User: The target is the transcription antitermination protein NusB from Bacillota: MSRRIARDSAYKLIFEYLFRKERDGFTLDIVCADSNITQADKNYIQTVYDGVIDHFDELVELISSCTTGFNPERIFRPDLAALLLAAYEMKYMDDIPMPVSVSEVLELVKSYSTEKSAAFVNGVLAGVYKKLEA

The starting nanobody, numbered sequentially like the target, is: QVKLEESGGGLVQAGGSLRLSCAASGSISSLNDMGWFRQAPGKEREFVADISSSSDITYYADSVKGRFTIYRDNYKNTVYLQMNSLKPEDTAVYYCNAFSLSRGRNYWGQGTQVTVSS

The two are predicted to dock like this:
Amino acid sequence: MSRRIARDSAYKLIFEYLFRKERDGFTLDIVCADSNITQADKNYIQTVYDGVIDHFDELVELISSCTTGFNPERIFRPDLAALLLAAYEMKYMDDIPMPVSVSEVLELVKSYSTEKSAAFVNGVLAGVYKKLEA
Amino acid sequence: QVKLEESGGGLVQAGGSLRLSCAASGSISSLNDMGWFRQAPGKEREFVADISSSSDITYYADSVKGRFTIYRDNYKNTVYLQMNSLKPEDTAVYYCNAFSLSRGRNYWGQGTQVTVSS
């Protein structure tokens, strides 16, 4: 299994959390029981999933501070899941260069949504990158 | 404060079609997106489709891609799910859902039964 597939799994779990609003250890265990993924990939999925949930309010605040103006721009929930994943990687996972997090998350967004979503996500993550560099 | 009212469920033969409707009312200005979820007997509620409240961007579960279409009437605050090529596996209670990030909440409808006979 590649890191891209592991990132895809973490994305789907984060999206599920957005409508469930509770931690789902059972689904995580099923994903991580797949014999075709490496232990490193299992560790990645668990770290990102738990980390996004544990830092949820902080990450939402960071993302919201990087949207355009104060006008209530409605973040599409699949895009929010991608933003949460990327922001967590960028802020807390020092072993992943921030440009890699941005690039890989944009590929996820393009595969599940549209170029318009990708442009929005890119713009928000550029703001996140700037804030985290400072 | 947000009410979601579903309609359009029913009994249909495999290969047939149904259209579900969800009308949103109340304090709807803060909704990020609306969508559909379903729950079959003995299974957990699962995602079906989602549509942005501010655009026509959509997102689908793999199991329904190419068969189901979600769309919105921008004037009526109503979201539709056109379900084509229905399979017995699509049998479930279908729930309308709306998400508000600013309120930190999901809103759920009462559910509408879809039964697909073989």

Model: Every structure and change in binding here is predicted, not measured.

User: Does S30Q+I51V+S52M+L101T make this binder stickier to the target?

Model: No, it is predicted to be far less sticky. Originally, binder S52 rests against target F76 and binder L101 against target V60 and L80, while the other two positions hardly engage. The mutant has no reliable placement. Methionine may crowd F76, or threonine may weaken a hydrophobic contact, but the effects cannot be separated.

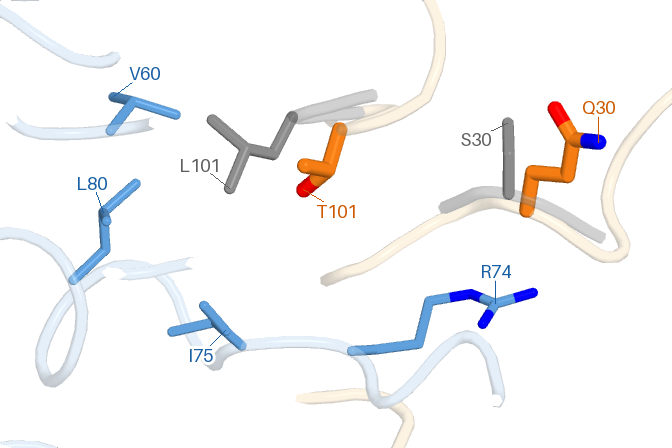
L101T and S30Q overlaid on the earlier pose near target V60, R74 and L80, with old side chains gray, new ones orange and target residues blue. Dashes in these pictures mark polar contacts in a single prediction; the text follows the consensus of the predictions, so the two can differ.

User: Say whether L31S+N106R raises binding.

Model: It doesn't; predicted binding falls sharply. Binder L31 only grazes target R74, but binder N106 hydrogen-bonds to target R77 and the backbone of L18 and F19. No convincing complex emerges, perhaps because the new arginine repels R77.

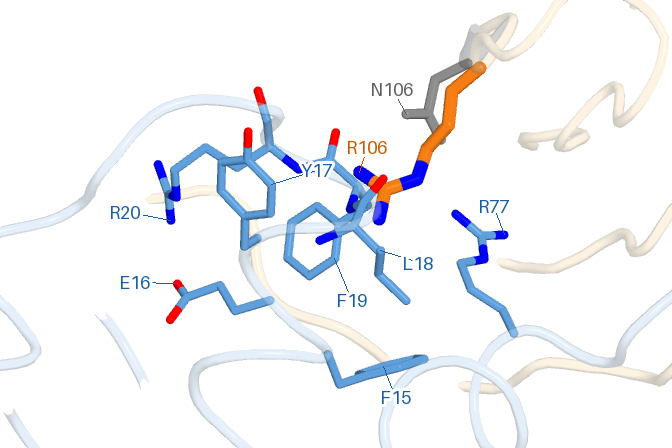
N106R overlaid on the earlier pose near target L18, F19 and R77.

User: Does the D33E mutant bind less or more avidly than the running best?

Model: Far less avidly, by prediction. Binder D33 lies against target F76 and holds R77 through a salt bridge and a hydrogen bond to its backbone. Glutamate keeps the charge yet leaves the pose uncertain, suggesting its extra length fits poorly.

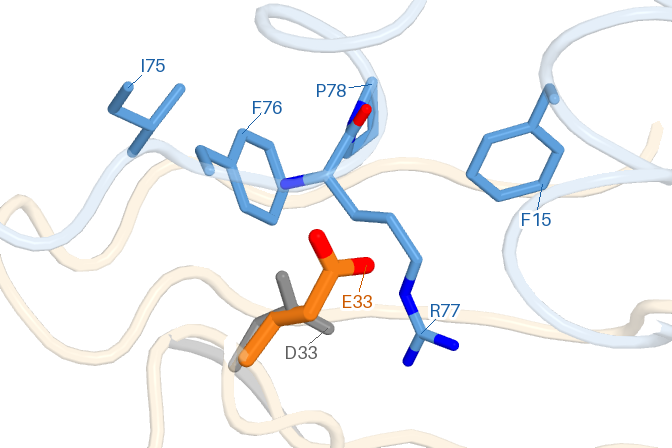
D33E overlaid on the earlier pose near target F76 and R77.

User: Predict the consequence of S54Y+F99E+L101W+N106S for target engagement.

Model: Probably much weaker engagement, with no dependable pose. Binder S54 is peripheral, but in the CDR3 loop, F99 and L101 cover target L80, and N106 supplies hydrogen bonds. Changing charge, bulk and reach together may disrupt that fit.

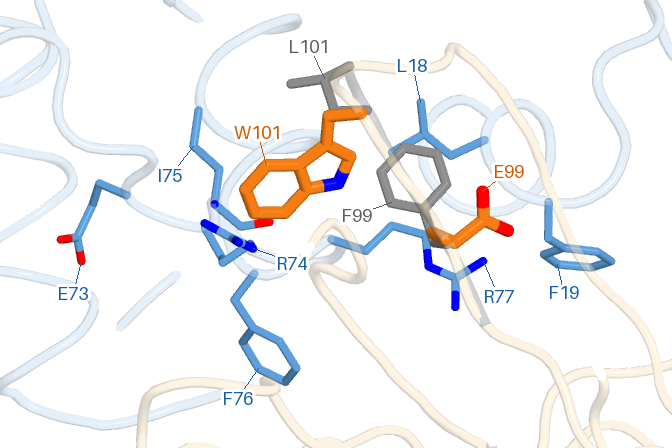
L101W and F99E overlaid on the earlier pose near target L18, E73 and R77.

User: Does Y59H make the binder stickier?

Model: No, far less sticky in the prediction. Binder Y59, in CDR2, nestles among target F15, F76, P78 and Y112. The mutant cannot be placed confidently; smaller, more polar histidine probably suits this hydrophobic patch poorly.

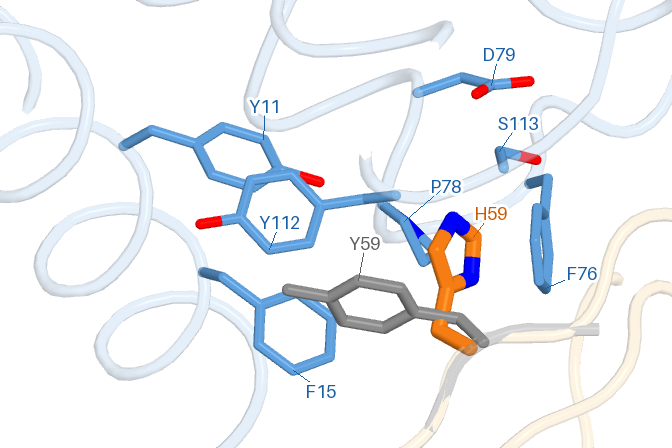
Y59H overlaid on the earlier pose near target F15, F76 and Y112.

User: Say whether D50W raises binding.

Model: It doesn't; it greatly lowers modelled binding. Binder D50 touches target F76 and forms a salt bridge with R77. Tryptophan removes the charge and adds bulk, either of which could explain the unresolved pose.

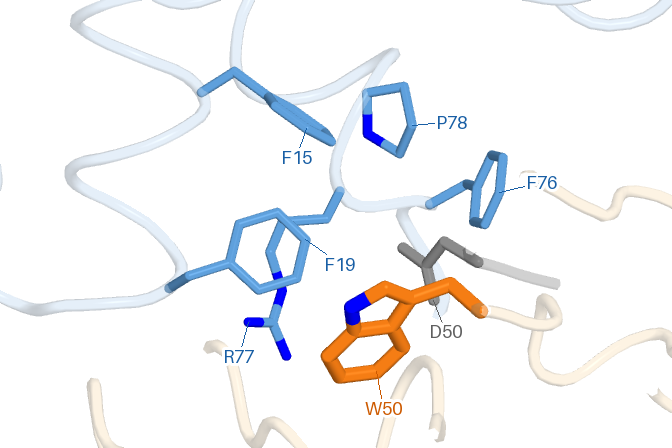
D50W near target F76 and R77.

User: Does the S30G+D33E mutant bind less or more avidly than the running best?

Model: Much less avidly, as computed. Binder S30 has no lasting target contact, and the complex is again uncertain. Disturbing binder D33's hold on target R77 is the likely cause, since D33E is damaging alone.

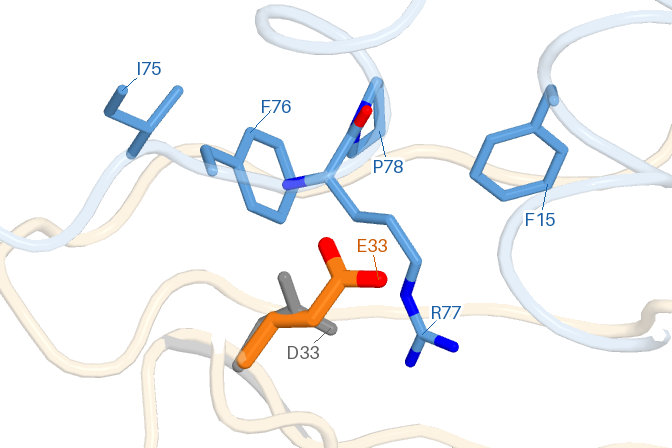
D33E overlaid on the earlier pose near target F76, R77 and P78.

User: Predict the consequence of Y59F for target engagement.

Model: Probably stronger engagement, and this becomes the running best. Binder F59 meets the same target residues as tyrosine: F15, F76, P78 and Y112. Contacts alone don't explain the gain, though shedding the hydroxyl may make the ring easier to bury.

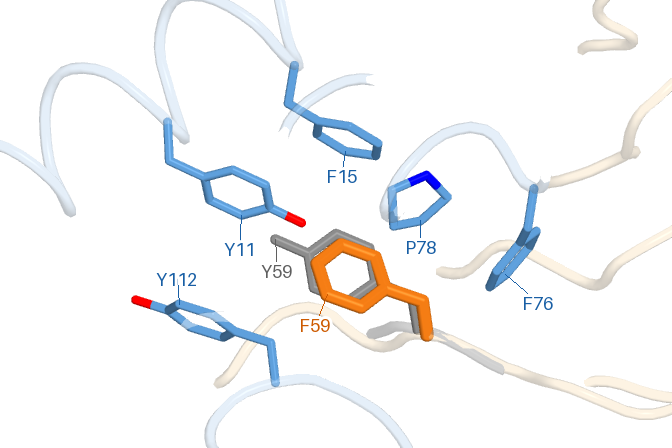
Y59F among target F15, F76, P78 and Y112.

User: Does adding S29D+D50W make the binder stickier?

Model: No, it is expected to be far less sticky. Binder S29 merely brushes target R74, whereas D50W again removes an acid paired with target R77. No trustworthy pose results, and D50W probably suffices to explain that.

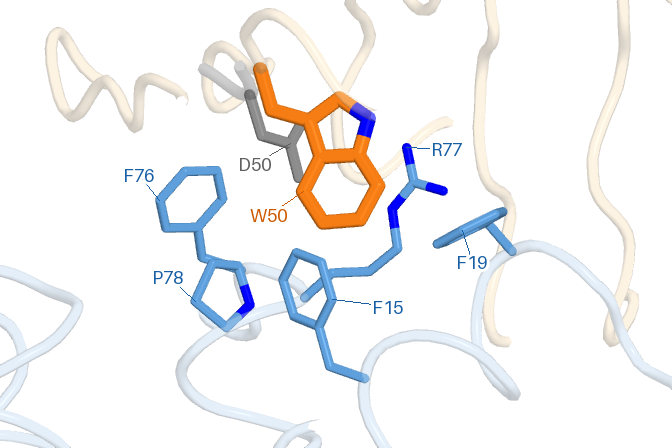
D50W near target F15, F76 and R77.

User: Say whether F59L raises binding.

Model: It doesn't; predicted binding drops steeply. Binder L59 still reaches target P78 and Y112 but loses F15 and F76. Hydrophobicity alone seems insufficient: spanning this patch apparently takes a broad, nonpolar ring.

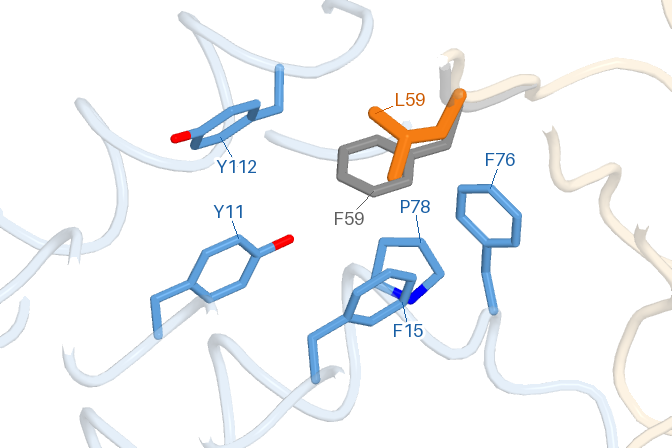
F59L among target F15, F76, P78 and Y112.

User: Does the S29R+L31S+S52L+F99L mutant bind less or more avidly than the running best?

Model: Far less avidly, the prediction says. Binder S29 and L31 only skim target R74, while binder S52 meets target F76 and binder F99 lies against target R77. Losing that ring may matter, but with no reliable pose and several edits, the cause stays open.

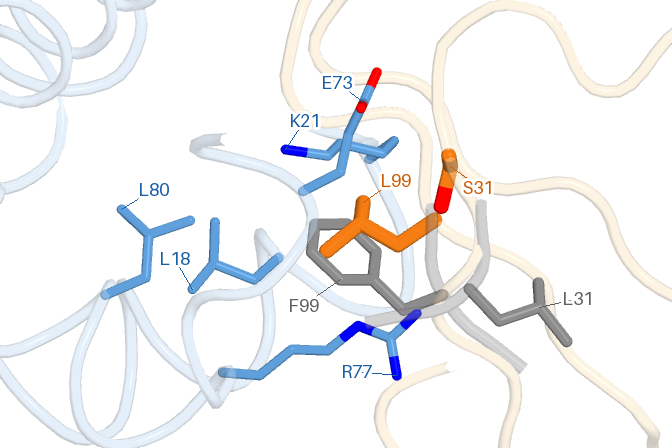
F99L and L31S near target E73, R77 and L80.

User: Predict the consequence of S52N+I57M for target engagement.

Model: Probably stronger engagement, so both join Y59F in the running best. Both CDR2 positions stay against target F76, and the longer, flexible methionine also reaches target S117. Binder N32 trades contact with target R74 for a hydrogen bond to the P72 backbone, while binder D50 leaves target F76. Either edit could supply the gain.

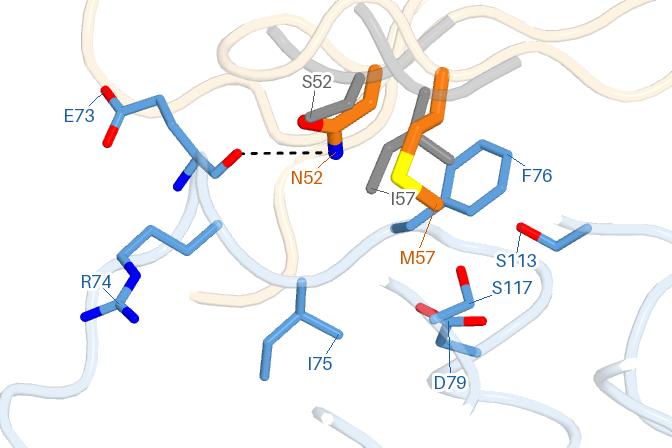
I57M and S52N near target R74, F76 and S117.

User: Does D50E+G104Y make the binder stickier?

Model: No, much less sticky as modelled. Binder E50 keeps the salt bridge to target R77 and presses against it. Binder Y104 meets target K21 and F56, with a backbone hydrogen bond to K21, where glycine hardly made contact. However, binder D33 loses its salt bridge to R77, which may contribute.

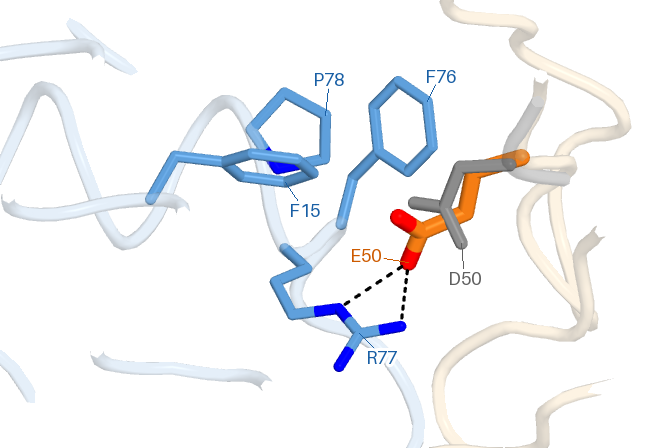
D50E near target F76 and R77.

User: Say whether D50E+S54K+G104Y+N106D raises binding.

Model: It does, by prediction, and all four enter the running best. Binder D106 replaces asparagine's hydrogen bonds with salt bridges to target K21 and R77. Binder E50 pairs with R77 and touches target F76, while binder K54 rests on target R74, binder Y104 on target K21 and F56, and binder M57 now on target K116. Binder F99 leaves target L80.

Binder D33 again loses its salt bridge, so that loss alone cannot explain the previous mutant. S54K+N106D makes the difference, plausibly because D106 gives R77 another acidic partner, though neither edit is isolated.

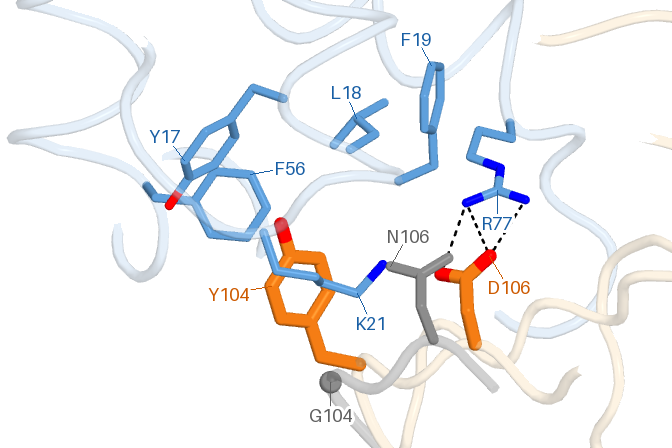
N106D and G104Y near target K21, F56 and R77.

User: Does the I51T mutant bind less or more avidly than the running best?

Model: About equally avidly, as computed, so I51 stays. Either side chain only grazes target F76, which may explain the tolerance. Binder L101 gains contact with target V60, while binder N52 loses a hydrogen bond to the target's R74 backbone.

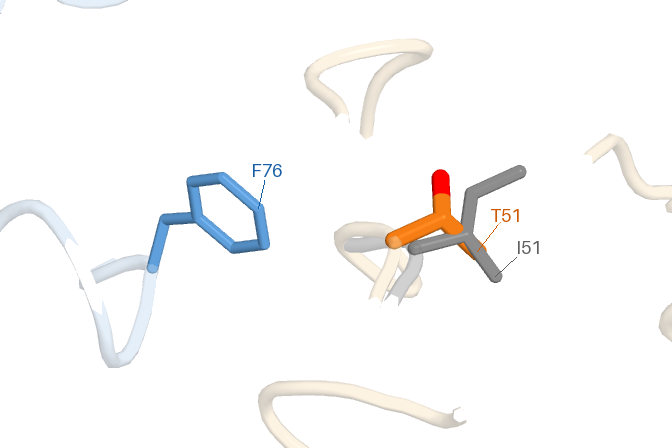
I51T near target F76.

User: Predict the consequence of S29Y+D33R+L101M+Y104F for target engagement.

Model: Probably far weaker engagement, without a credible pose. Binder D33 hydrogen-bonds to the backbone of target R77, so arginine there could break that bond and bring like charges together. Binder S29 is marginal, but altered packing by binder 101 on target L80, or binder 104 on target K21 and F56, could also contribute.

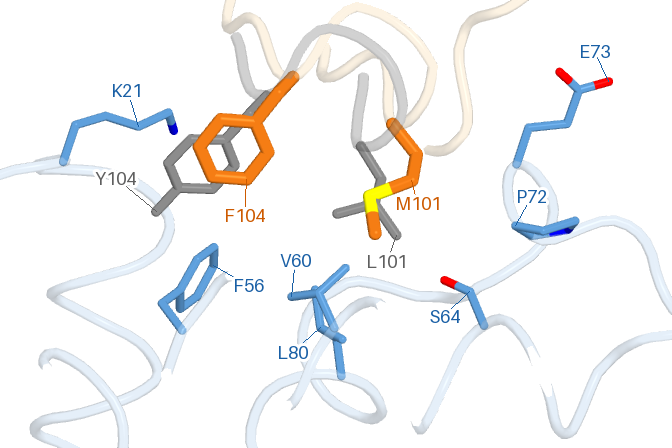
Y104F and L101M overlaid on the earlier pose near target K21, F56 and L80.

User: Does D33N+L101Y make the binder stickier?

Model: No, it is predicted to be far less sticky, and its placement is unclear. Asparagine may weaken binder D33's hydrogen bond to the target's R77 backbone, or tyrosine may be too large where binder L101 meets target L80.

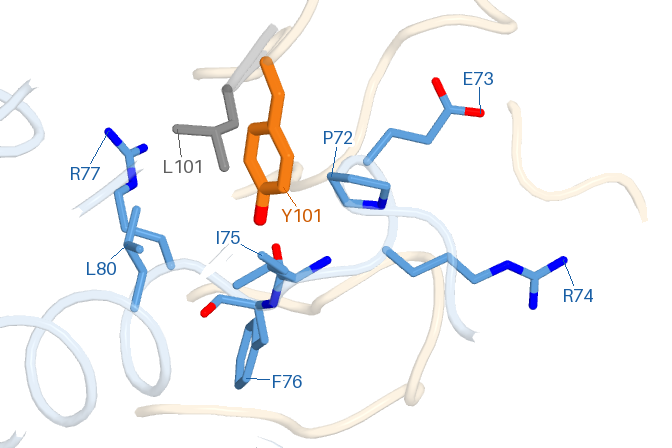
L101Y overlaid on the earlier pose near target P72, R77 and L80.

User: Say whether N52D raises binding.

Model: It doesn't; computed binding is much lower, with no settled pose. Binder N52 touches target F76 and hydrogen-bonds to the R74 backbone. Aspartate is similar in size but charged and unable to donate that bond, which may explain the loss.

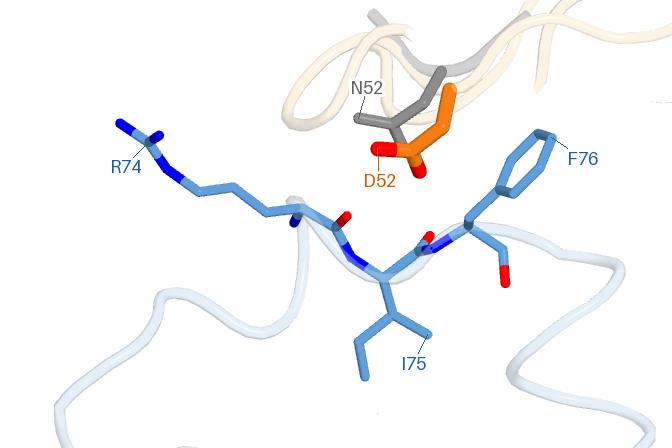
N52D overlaid on the earlier pose near target R74, I75 and F76.

User: Which design is best overall, and what does this target want?

Model: The best carries D50E+S52N+S54K+I57M+Y59F+G104Y+N106D and is predicted to bind far better than the start, with a confidently modelled interface: QVKLEESGGGLVQAGGSLRLSCAASGSISSLNDMGWFRQAPGKEREFVAEINSKSDMTFYADSVKGRFTIYRDNYKNTVYLQMNSLKPEDTAVYYCNAFSLSRYRDYWGQGTQVTVSS

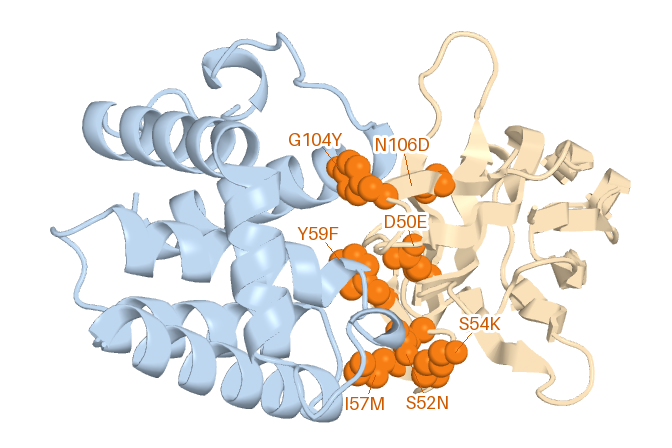
The final complex, with the target pale blue, the binder pale orange and changed side chains as orange spheres.

The predictions favor surrounding target R77 with binder acids: E50 and D106 for salt bridges, and the short D33 for a hydrogen bond to its backbone, supported by binder N97 and F99. Context matters, since E50 and Y104 appear in an improved design only alongside K54 and D106.

They also favor phenylalanine at binder 59 against target F15, F76, P78 and Y112, with a neutral hydrogen-bond donor at 52 and methionine at 57 flanking F76. Binder L101 covers target L80, and binder Y104 covers target K21 and F56. The unedited framework contributes F37 and F47 against target F19, and E44 against target R20.

They disfavor histidine or leucine at binder 59, tryptophan at 50, glutamate at 33 and aspartate at 52. Arginine at 33 or 106 also looks unfavorable, though that evidence comes only from combined edits.